Residue replacements at the interface of a nanobody with ClpS

The binder covered a surface of ClpS where a loop rich in acidic and polar residues meets two helical stretches bearing several hydrophobic side chains. The target was the ATP-dependent Clp protease adapter protein ClpS from Pseudomonadota, and the binder was a 125-residue nanobody. All structures and binding changes here came from computational prediction, and none was measured.

Target sequence: MTKQNIISIDGEKQIDTVKKKVEPPPMYKVMLNNDDYTPMEFVIEVLVTYFNINPEKANQLMLTVHTQGRAVCGIFTAEIAETKVMQVNQHSRKYQHPLMCTMEPAQ

Starting nanobody: EVQLVESGGGVVQPGGSLRLSCAASGFLLRYAKMYWYRQAAGIERELIAAINVLGETAYVDSVKGRFTISRDNSENTMYLQMNSLRAEDTGLYYCARNGSMRRGLIVPISEIDSWGQGTLVTVSS

The predicted pose of the binder on its target:
Amino acid sequence: MTKQNIISIDGEKQIDTVKKKVEPPPMYKVMLNNDDYTPMEFVIEVLVTYFNINPEKANQLMLTVHTQGRAVCGIFTAEIAETKVMQVNQHSRKYQHPLMCTMEPAQ
Amino acid sequence: EVQLVESGGGVVQPGGSLRLSCAASGFLLRYAKMYWYRQAAGIERELIAAINVLGETAYVDSVKGRFTISRDNSENTMYLQMNSLRAEDTGLYYCARNGSMRRGLIVPISEIDSWGQGTLVTVSS
Repeated sequence: MTKQNIISIDGEKQIDTVKKKVEPPPMYKVMLNNDDYTPMEFVIEVLVTYFNINPEKANQLMLTVHTQGRAVCGIFTAEIAETKVMQVNQHSRKYQHPLMCTMEPAQ
Repeated sequence: EVQLVESGGGVVQPGGSLRLSCAASGFLLRYAKMYWYRQAAGIERELIAAINVLGETAYVDSVKGRFTISRDNSENTMYLQMNSLRAEDTGLYYCARNGSMRRGLIVPISEIDSWGQGTLVTVSS
């Protein structure tokens, strides 16, 4: 506090205006990983259903997973990313596909 | 239900041309690796042409420069244009599918997940 000498006082004051950094919450990339057995159309369905990606972009992302081994499907806070990973992996195993959804820090 | 229906086979003289079609239903061709196989009498099916989801193609050496695999995603149909036909091209021609995320252009025949019924091509004078 820079104390200011004020004739009366209390504290009106005020209040020390400390510049506190409010850091944004840590963000996570949610990713799909390629395998040899999952159908391409299932990957597109996952992208549309769980990541709200339109079908044309979903096709482009599916091809990125196919050609480069993995692709980022979205960036979320930790709790949302964990939920997406769980939902996609549970859905994949329900239909007996080995598709693996993972997350990693965005930085 | 995945279905593949070949057509366009027939009798043609050496040096002639045919265009085979493979009409697909139950899936979108753009999301599958597609193949033409051929089976001559007394021989196992042989892969003759492939096209993957990226549009990359491959051919067995004996048909290179004479055959062209292609697809029309709007018609959901794959084609084999066969030019300069020879007697050794005689056989049953099958279209075949693999719809998995497996990389590469050629998969083992055991990984073909759907077959057509075949269309007969006969090259004779």

Numbering runs sequentially along each chain, without an antibody scheme. Each candidate was made from the working design, meaning the best nanobody up to that point.

In simulations of the complex, the Y31G/R102S candidate bound far less favorably than the starting design. Tyr31 in CDR1 had rested against the target's Glu41, Ile44, Asn59 and Met62, whereas glycine only grazed the surface. In CDR3, Ser102 still touched the target's Asp36 but could not keep arginine's salt bridge. Either loss could have mattered.

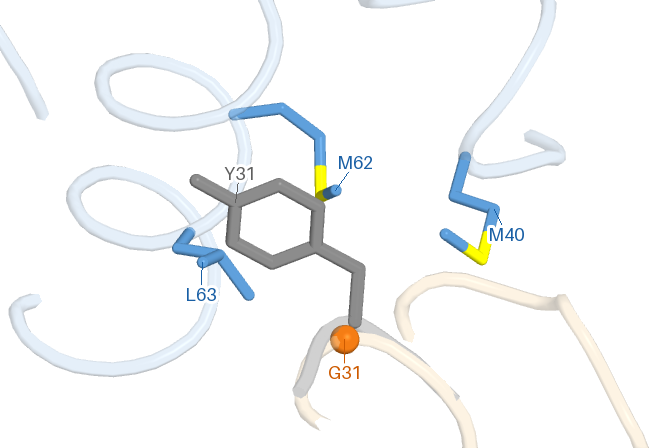
Y31G near target Met40, Met62 and Leu63, with the old binder laid onto the new pose, the old side chain gray, the new residue orange and target residues blue. In every panel, a dashed line is a polar contact in that particular model; the text follows the consensus of the predictions, so the two can differ.

Introduced into CDR2, L54Y left predicted affinity about the same. Leucine had touched only the target's Thr67, while tyrosine also reached Leu63 and His66, hydrogen bonding to the former's backbone and to the latter. The binder's Val53 lost its contact with Leu63, perhaps offsetting the gain. The starting design stayed.

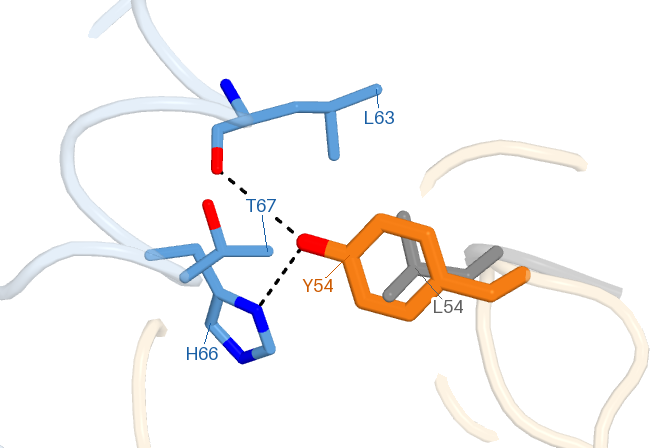
L54Y beside target Leu63, His66 and Thr67.

The L54T/R103L candidate seemed, in the model, to bind less strongly than the working design. Thr54 had no stable contact where leucine had met the target's Thr67. In CDR3, Arg103 had lain against the target's His66, which Leu103 merely brushed.

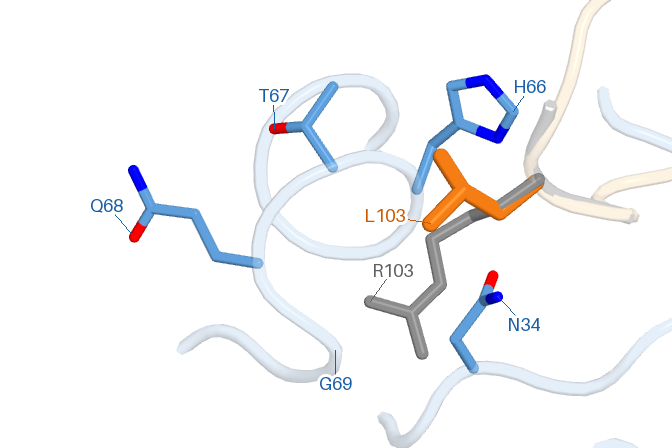
R103L with target Asn34, His66, Thr67, Gln68 and Gly69.

For L54T alone, the model returned essentially unaltered binding, and the replacement was not kept. Threonine hardly reached the target's Thr67, so leucine's contact there appeared dispensable. This pointed to R103L as the likelier cause of the preceding decline.

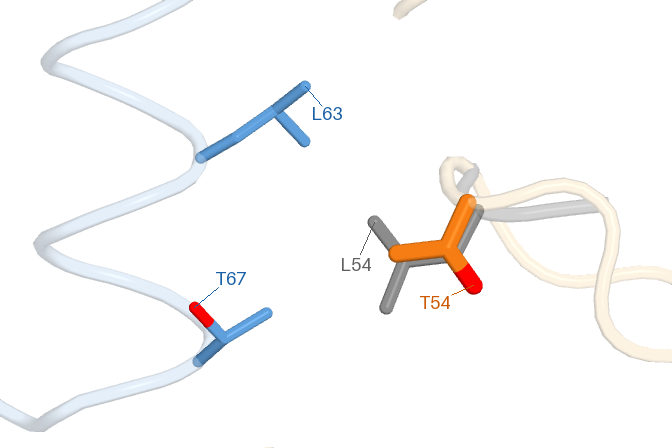
L54T beside target Leu63 and Thr67.

In simulations, the F27N/L28E/G99F candidate bound about as favorably as the working design, which stayed in place. Binder position 27 remained marginal, and positions 28 and 99 kept their hydrogen bonds to the target's Glu41 and Met40, respectively. Both bonds used the binder's backbone, which probably explained the tolerance. Phe99 added contact with the target's Pro39 without a net benefit.

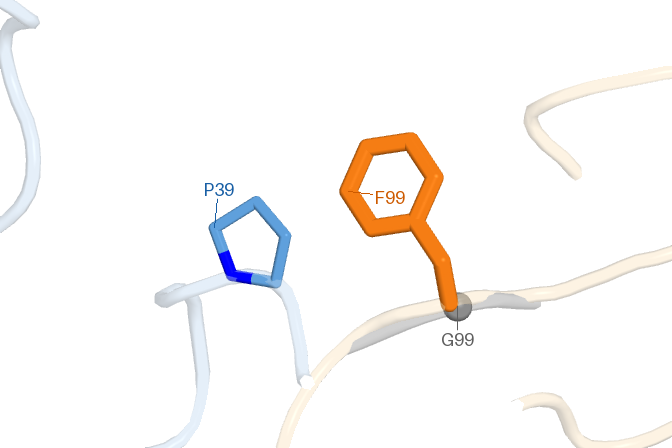
G99F beside target Pro39.

Placed in the binder, Y31W improved predicted affinity. Tryptophan retained tyrosine's contacts with the target's Glu41, Ile44 and Met62, and now hydrogen bonded to Asn59. The binder's Arg103 also gained a hydrogen bond to the backbone of target His66. The larger indole ring plausibly covered this partly hydrophobic helical surface more fully, and the candidate became the working design.

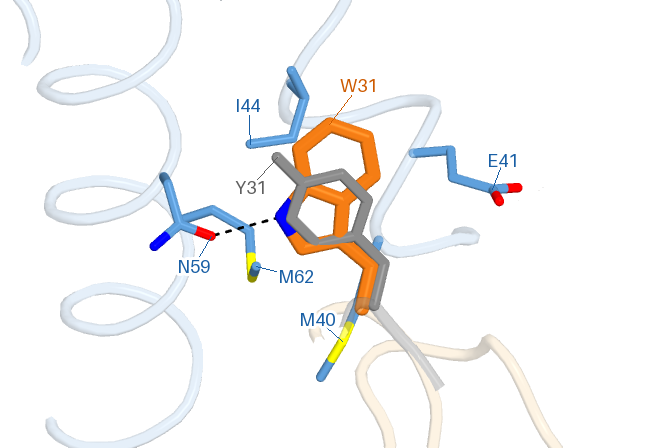
Y31W among target Met40, Glu41, Ile44, Asn59 and Met62.

The G99S candidate appeared, by prediction, to bind about as strongly as the working design and was set aside. Serine preserved the main-chain hydrogen bond to the target's Met40. A salt bridge between binder Arg97 and target Glu41 disappeared at no evident cost.

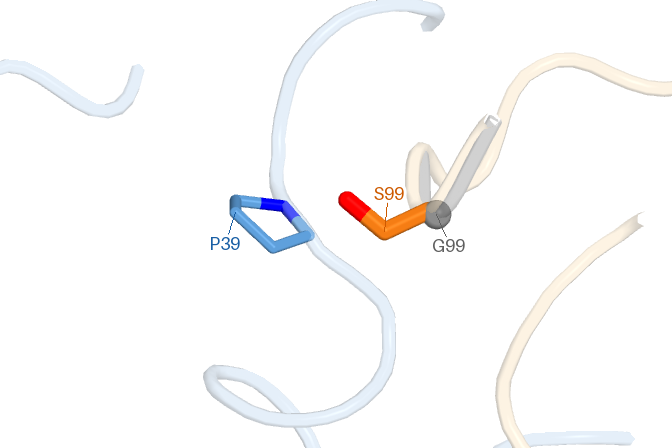
G99S beside target Pro39.

The model's result for K33R with L54Y was improved binding, and both were carried forward. Tyr54 again extended from the target's Thr67 to Leu63 and His66, hydrogen bonding to the histidine. Arg33 in CDR1 just brushed His66, where lysine had made no lasting contact. The binder's Trp31 traded its hydrogen bond with Asn59 for packing and reached Leu63. Since L54Y had been neutral earlier, the gain might have depended on Arg33, on Trp31 being present, or on both.

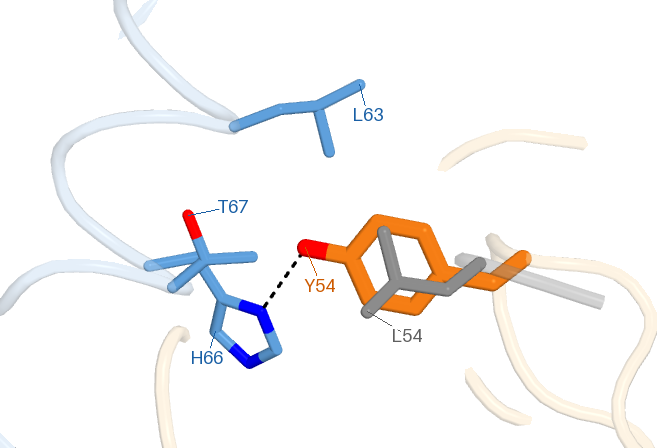
L54Y against target Leu63, His66 and Thr67.

When simulated, the S100T/M101I/R103N candidate bound far less favorably than the working design. The model could not place it reliably, so only the old contacts offered clues. The binder's Met101 had nestled among the target's Asn34, Thr38, Met40, Val43, Met62, Val65 and His66, while Ser100 and Arg103 hydrogen bonded to the target backbone on either side. Shorter, branched isoleucine might fit that pocket poorly compared with flexible methionine, but the three effects could not be separated.

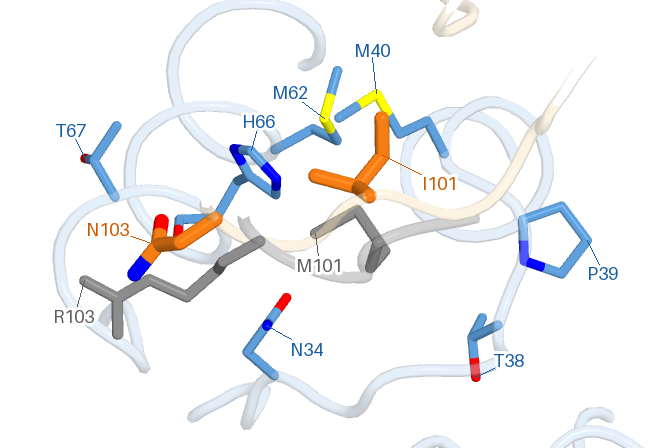
M101I and R103N laid onto the earlier design's pose, with target Asn34, Thr38, Pro39, Met40, Met62, His66 and Thr67.

Introduced together, S100L and R103H severely compromised predicted affinity. Ser100 had hydrogen bonded to the backbone of target Asp36 and touched Tyr37, whereas leucine, lacking a hydroxyl, lay against Pro39. His103 kept arginine's interactions with target His66 but lost the bond to the Thr67 backbone. Met101 was unchanged, suggesting that its polar neighbors mattered too.

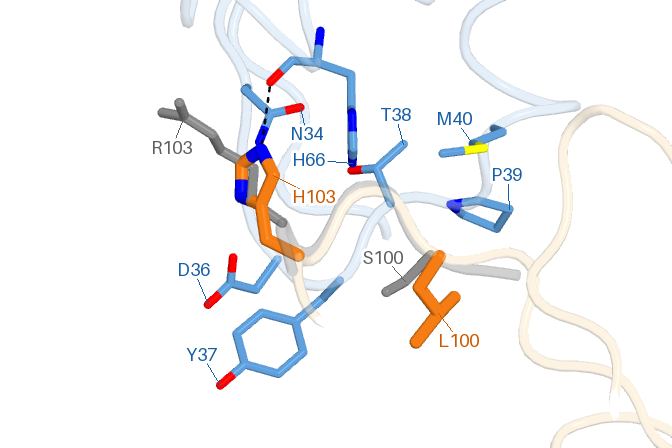
S100L and R103H with target Asn34, Asp36, Tyr37, Thr38, Pro39, Met40 and His66.

The W31Y reversion seemed to bind much less strongly than the working design in the model. Tyrosine kept contact with the target's Glu41, Ile44 and Asn59 but not Met62 or Leu63. This single replacement supported the idea that tryptophan's value lay in spanning both helical stretches.

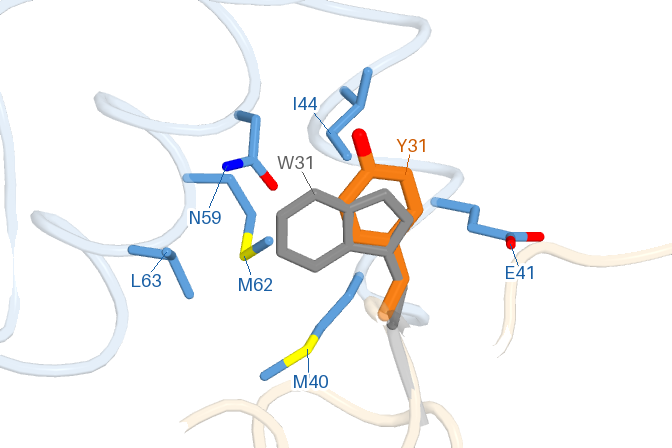
W31Y among target Met40, Glu41, Ile44, Asn59, Met62 and Leu63.

For F27L/W31K/R102H, the model reported greatly impaired binding and gave no dependable arrangement of the complex. Lysine put a flexible, charged chain in place of the broad indole, and histidine was unlikely to sustain arginine's salt bridge to target Asp36. Both were likelier causes than the change at peripheral binder position 27.

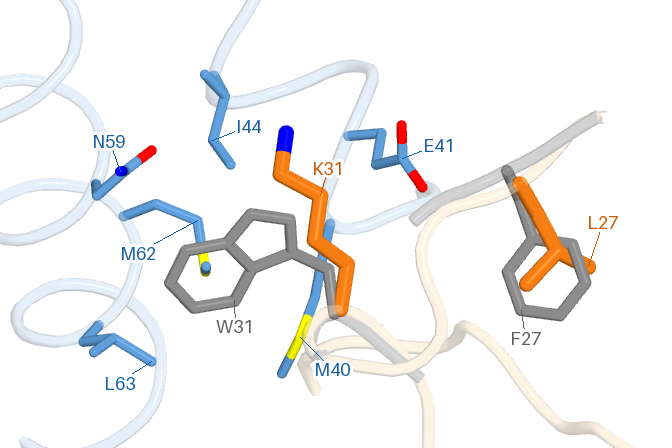
W31K and F27L laid onto the earlier design's pose, with target Met40, Glu41, Ile44, Asn59, Met62 and Leu63.

In the simulated complex, E56D bound about as favorably as the working design and was not adopted. Neither acid at this CDR2 position made persistent contact with ClpS, so shortening it presumably disturbed little.

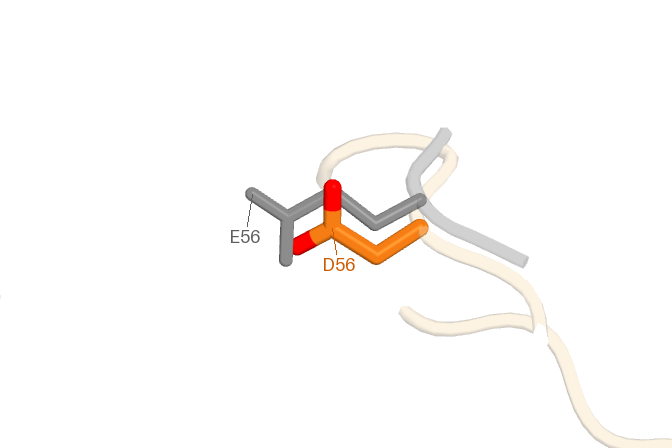
E56D, with no target residue close enough to be drawn.

Built into the binder, L28N, N52D and G99D raised predicted affinity, and all three entered the working design. Asn28 kept the backbone hydrogen bond to target Glu41 and added packing and a side-chain hydrogen bond, which leucine cannot make. Asp99 kept the main-chain bond to target Met40 and touched Pro39, while position 52 stayed off the interface. Asn28 offered an appealing explanation, but it was never tested alone.

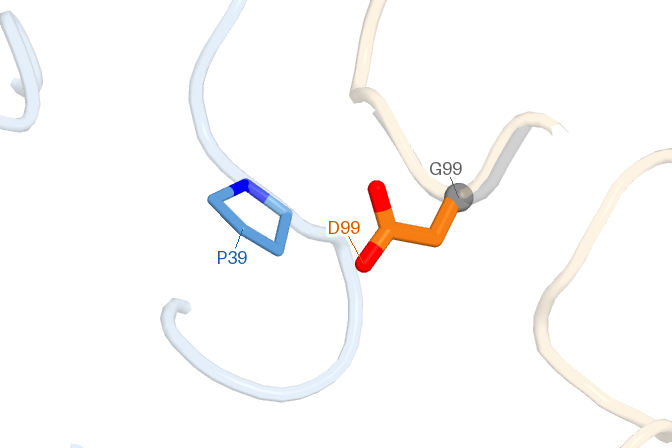
G99D beside target Pro39.

The W31Y/Y54L candidate looked much weaker than the working design in predicted binding. Tyr31 again lost the target's Met62 and Leu63. Leu54 touched Leu63 but gave up His66 and Thr67, and the binder's Arg102 lost its backbone bond to His66. Because W31Y alone had been so costly, the share due to Y54L remained unclear.

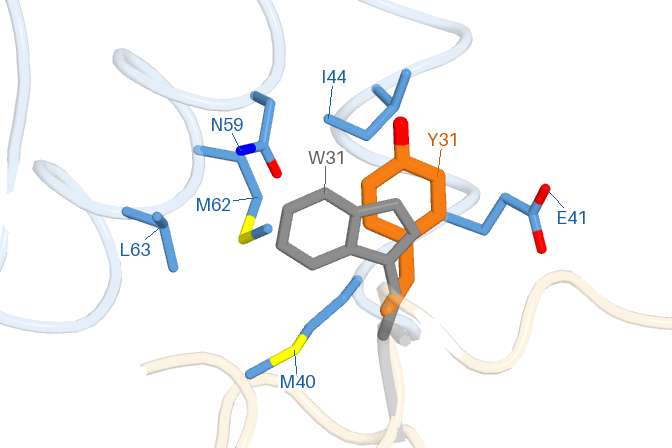
W31Y with target Met40, Glu41, Ile44, Asn59, Met62 and Leu63.

Modelling Y54A/R102Q/R103K gave sharply impaired binding, with no trustworthy placement on the target. All three original residues had engaged the target's His66. Alanine removed the aromatic ring, glutamine removed the charge that paired with target Asp36, and lysine offered fewer hydrogen bond donors than arginine. Any of these could have contributed.

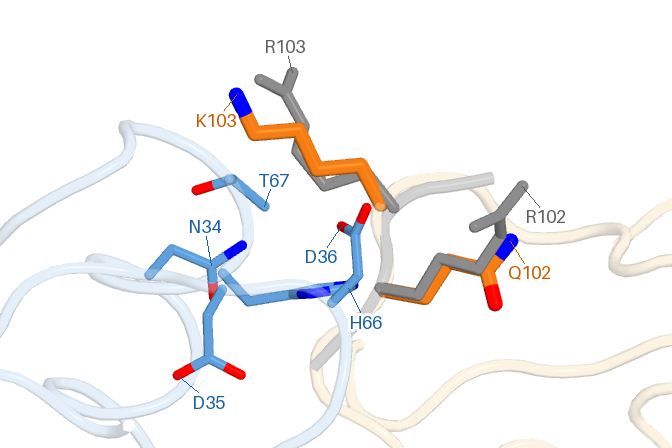
R103K and R102Q with target Asn34, Asp35, Asp36, His66 and Thr67.

The best design overall carried L28N, Y31W, K33R, N52D, L54Y and G99D. Its predicted binding was far better than that of the starting nanobody, and its interface was modelled with confidence.

Final sequence: EVQLVESGGGVVQPGGSLRLSCAASGFNLRWARMYWYRQAAGIERELIAAIDVYGETAYVDSVKGRFTISRDNSENTMYLQMNSLRAEDTGLYYCARNDSMRRGLIVPISEIDSWGQGTLVTVSS

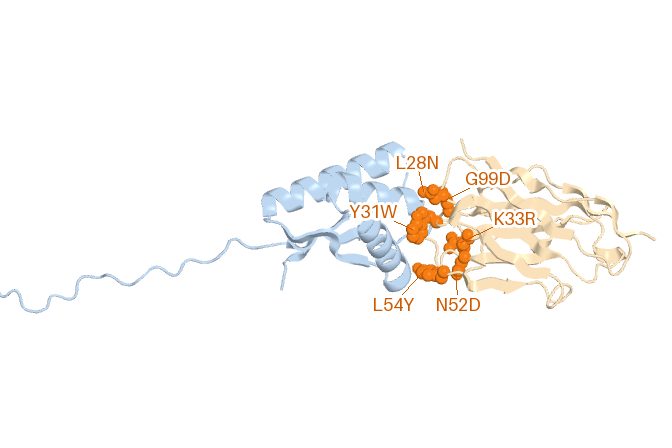
The whole final complex, with ClpS pale blue, the nanobody pale orange and side chains that differ from the start as orange spheres.

Against this target, the predictions favored tryptophan at binder position 31, spanning the helical surface from Glu41 and Ile44 to Met62 and Leu63. This was the best isolated preference. They also favored an intact CDR3 segment, with Met101 in the largely hydrophobic pocket, small polar Ser100 bonding to the Asp36 backbone, positive Arg102 pairing with that acid, and Arg103 against His66. Support for those four came from contacts and combined replacements. Tyr54 over the target's Leu63, His66 and Thr67, and Asn28 bonding to Glu41, belonged to improved candidates without being shown to help individually. Positions 27, 56 and 99 appeared tolerant, with 99 keeping its backbone bond whatever side chain was tried. The changes to avoid, according to the predictions, were a smaller residue at 31 and disruption of positions 100 to 103.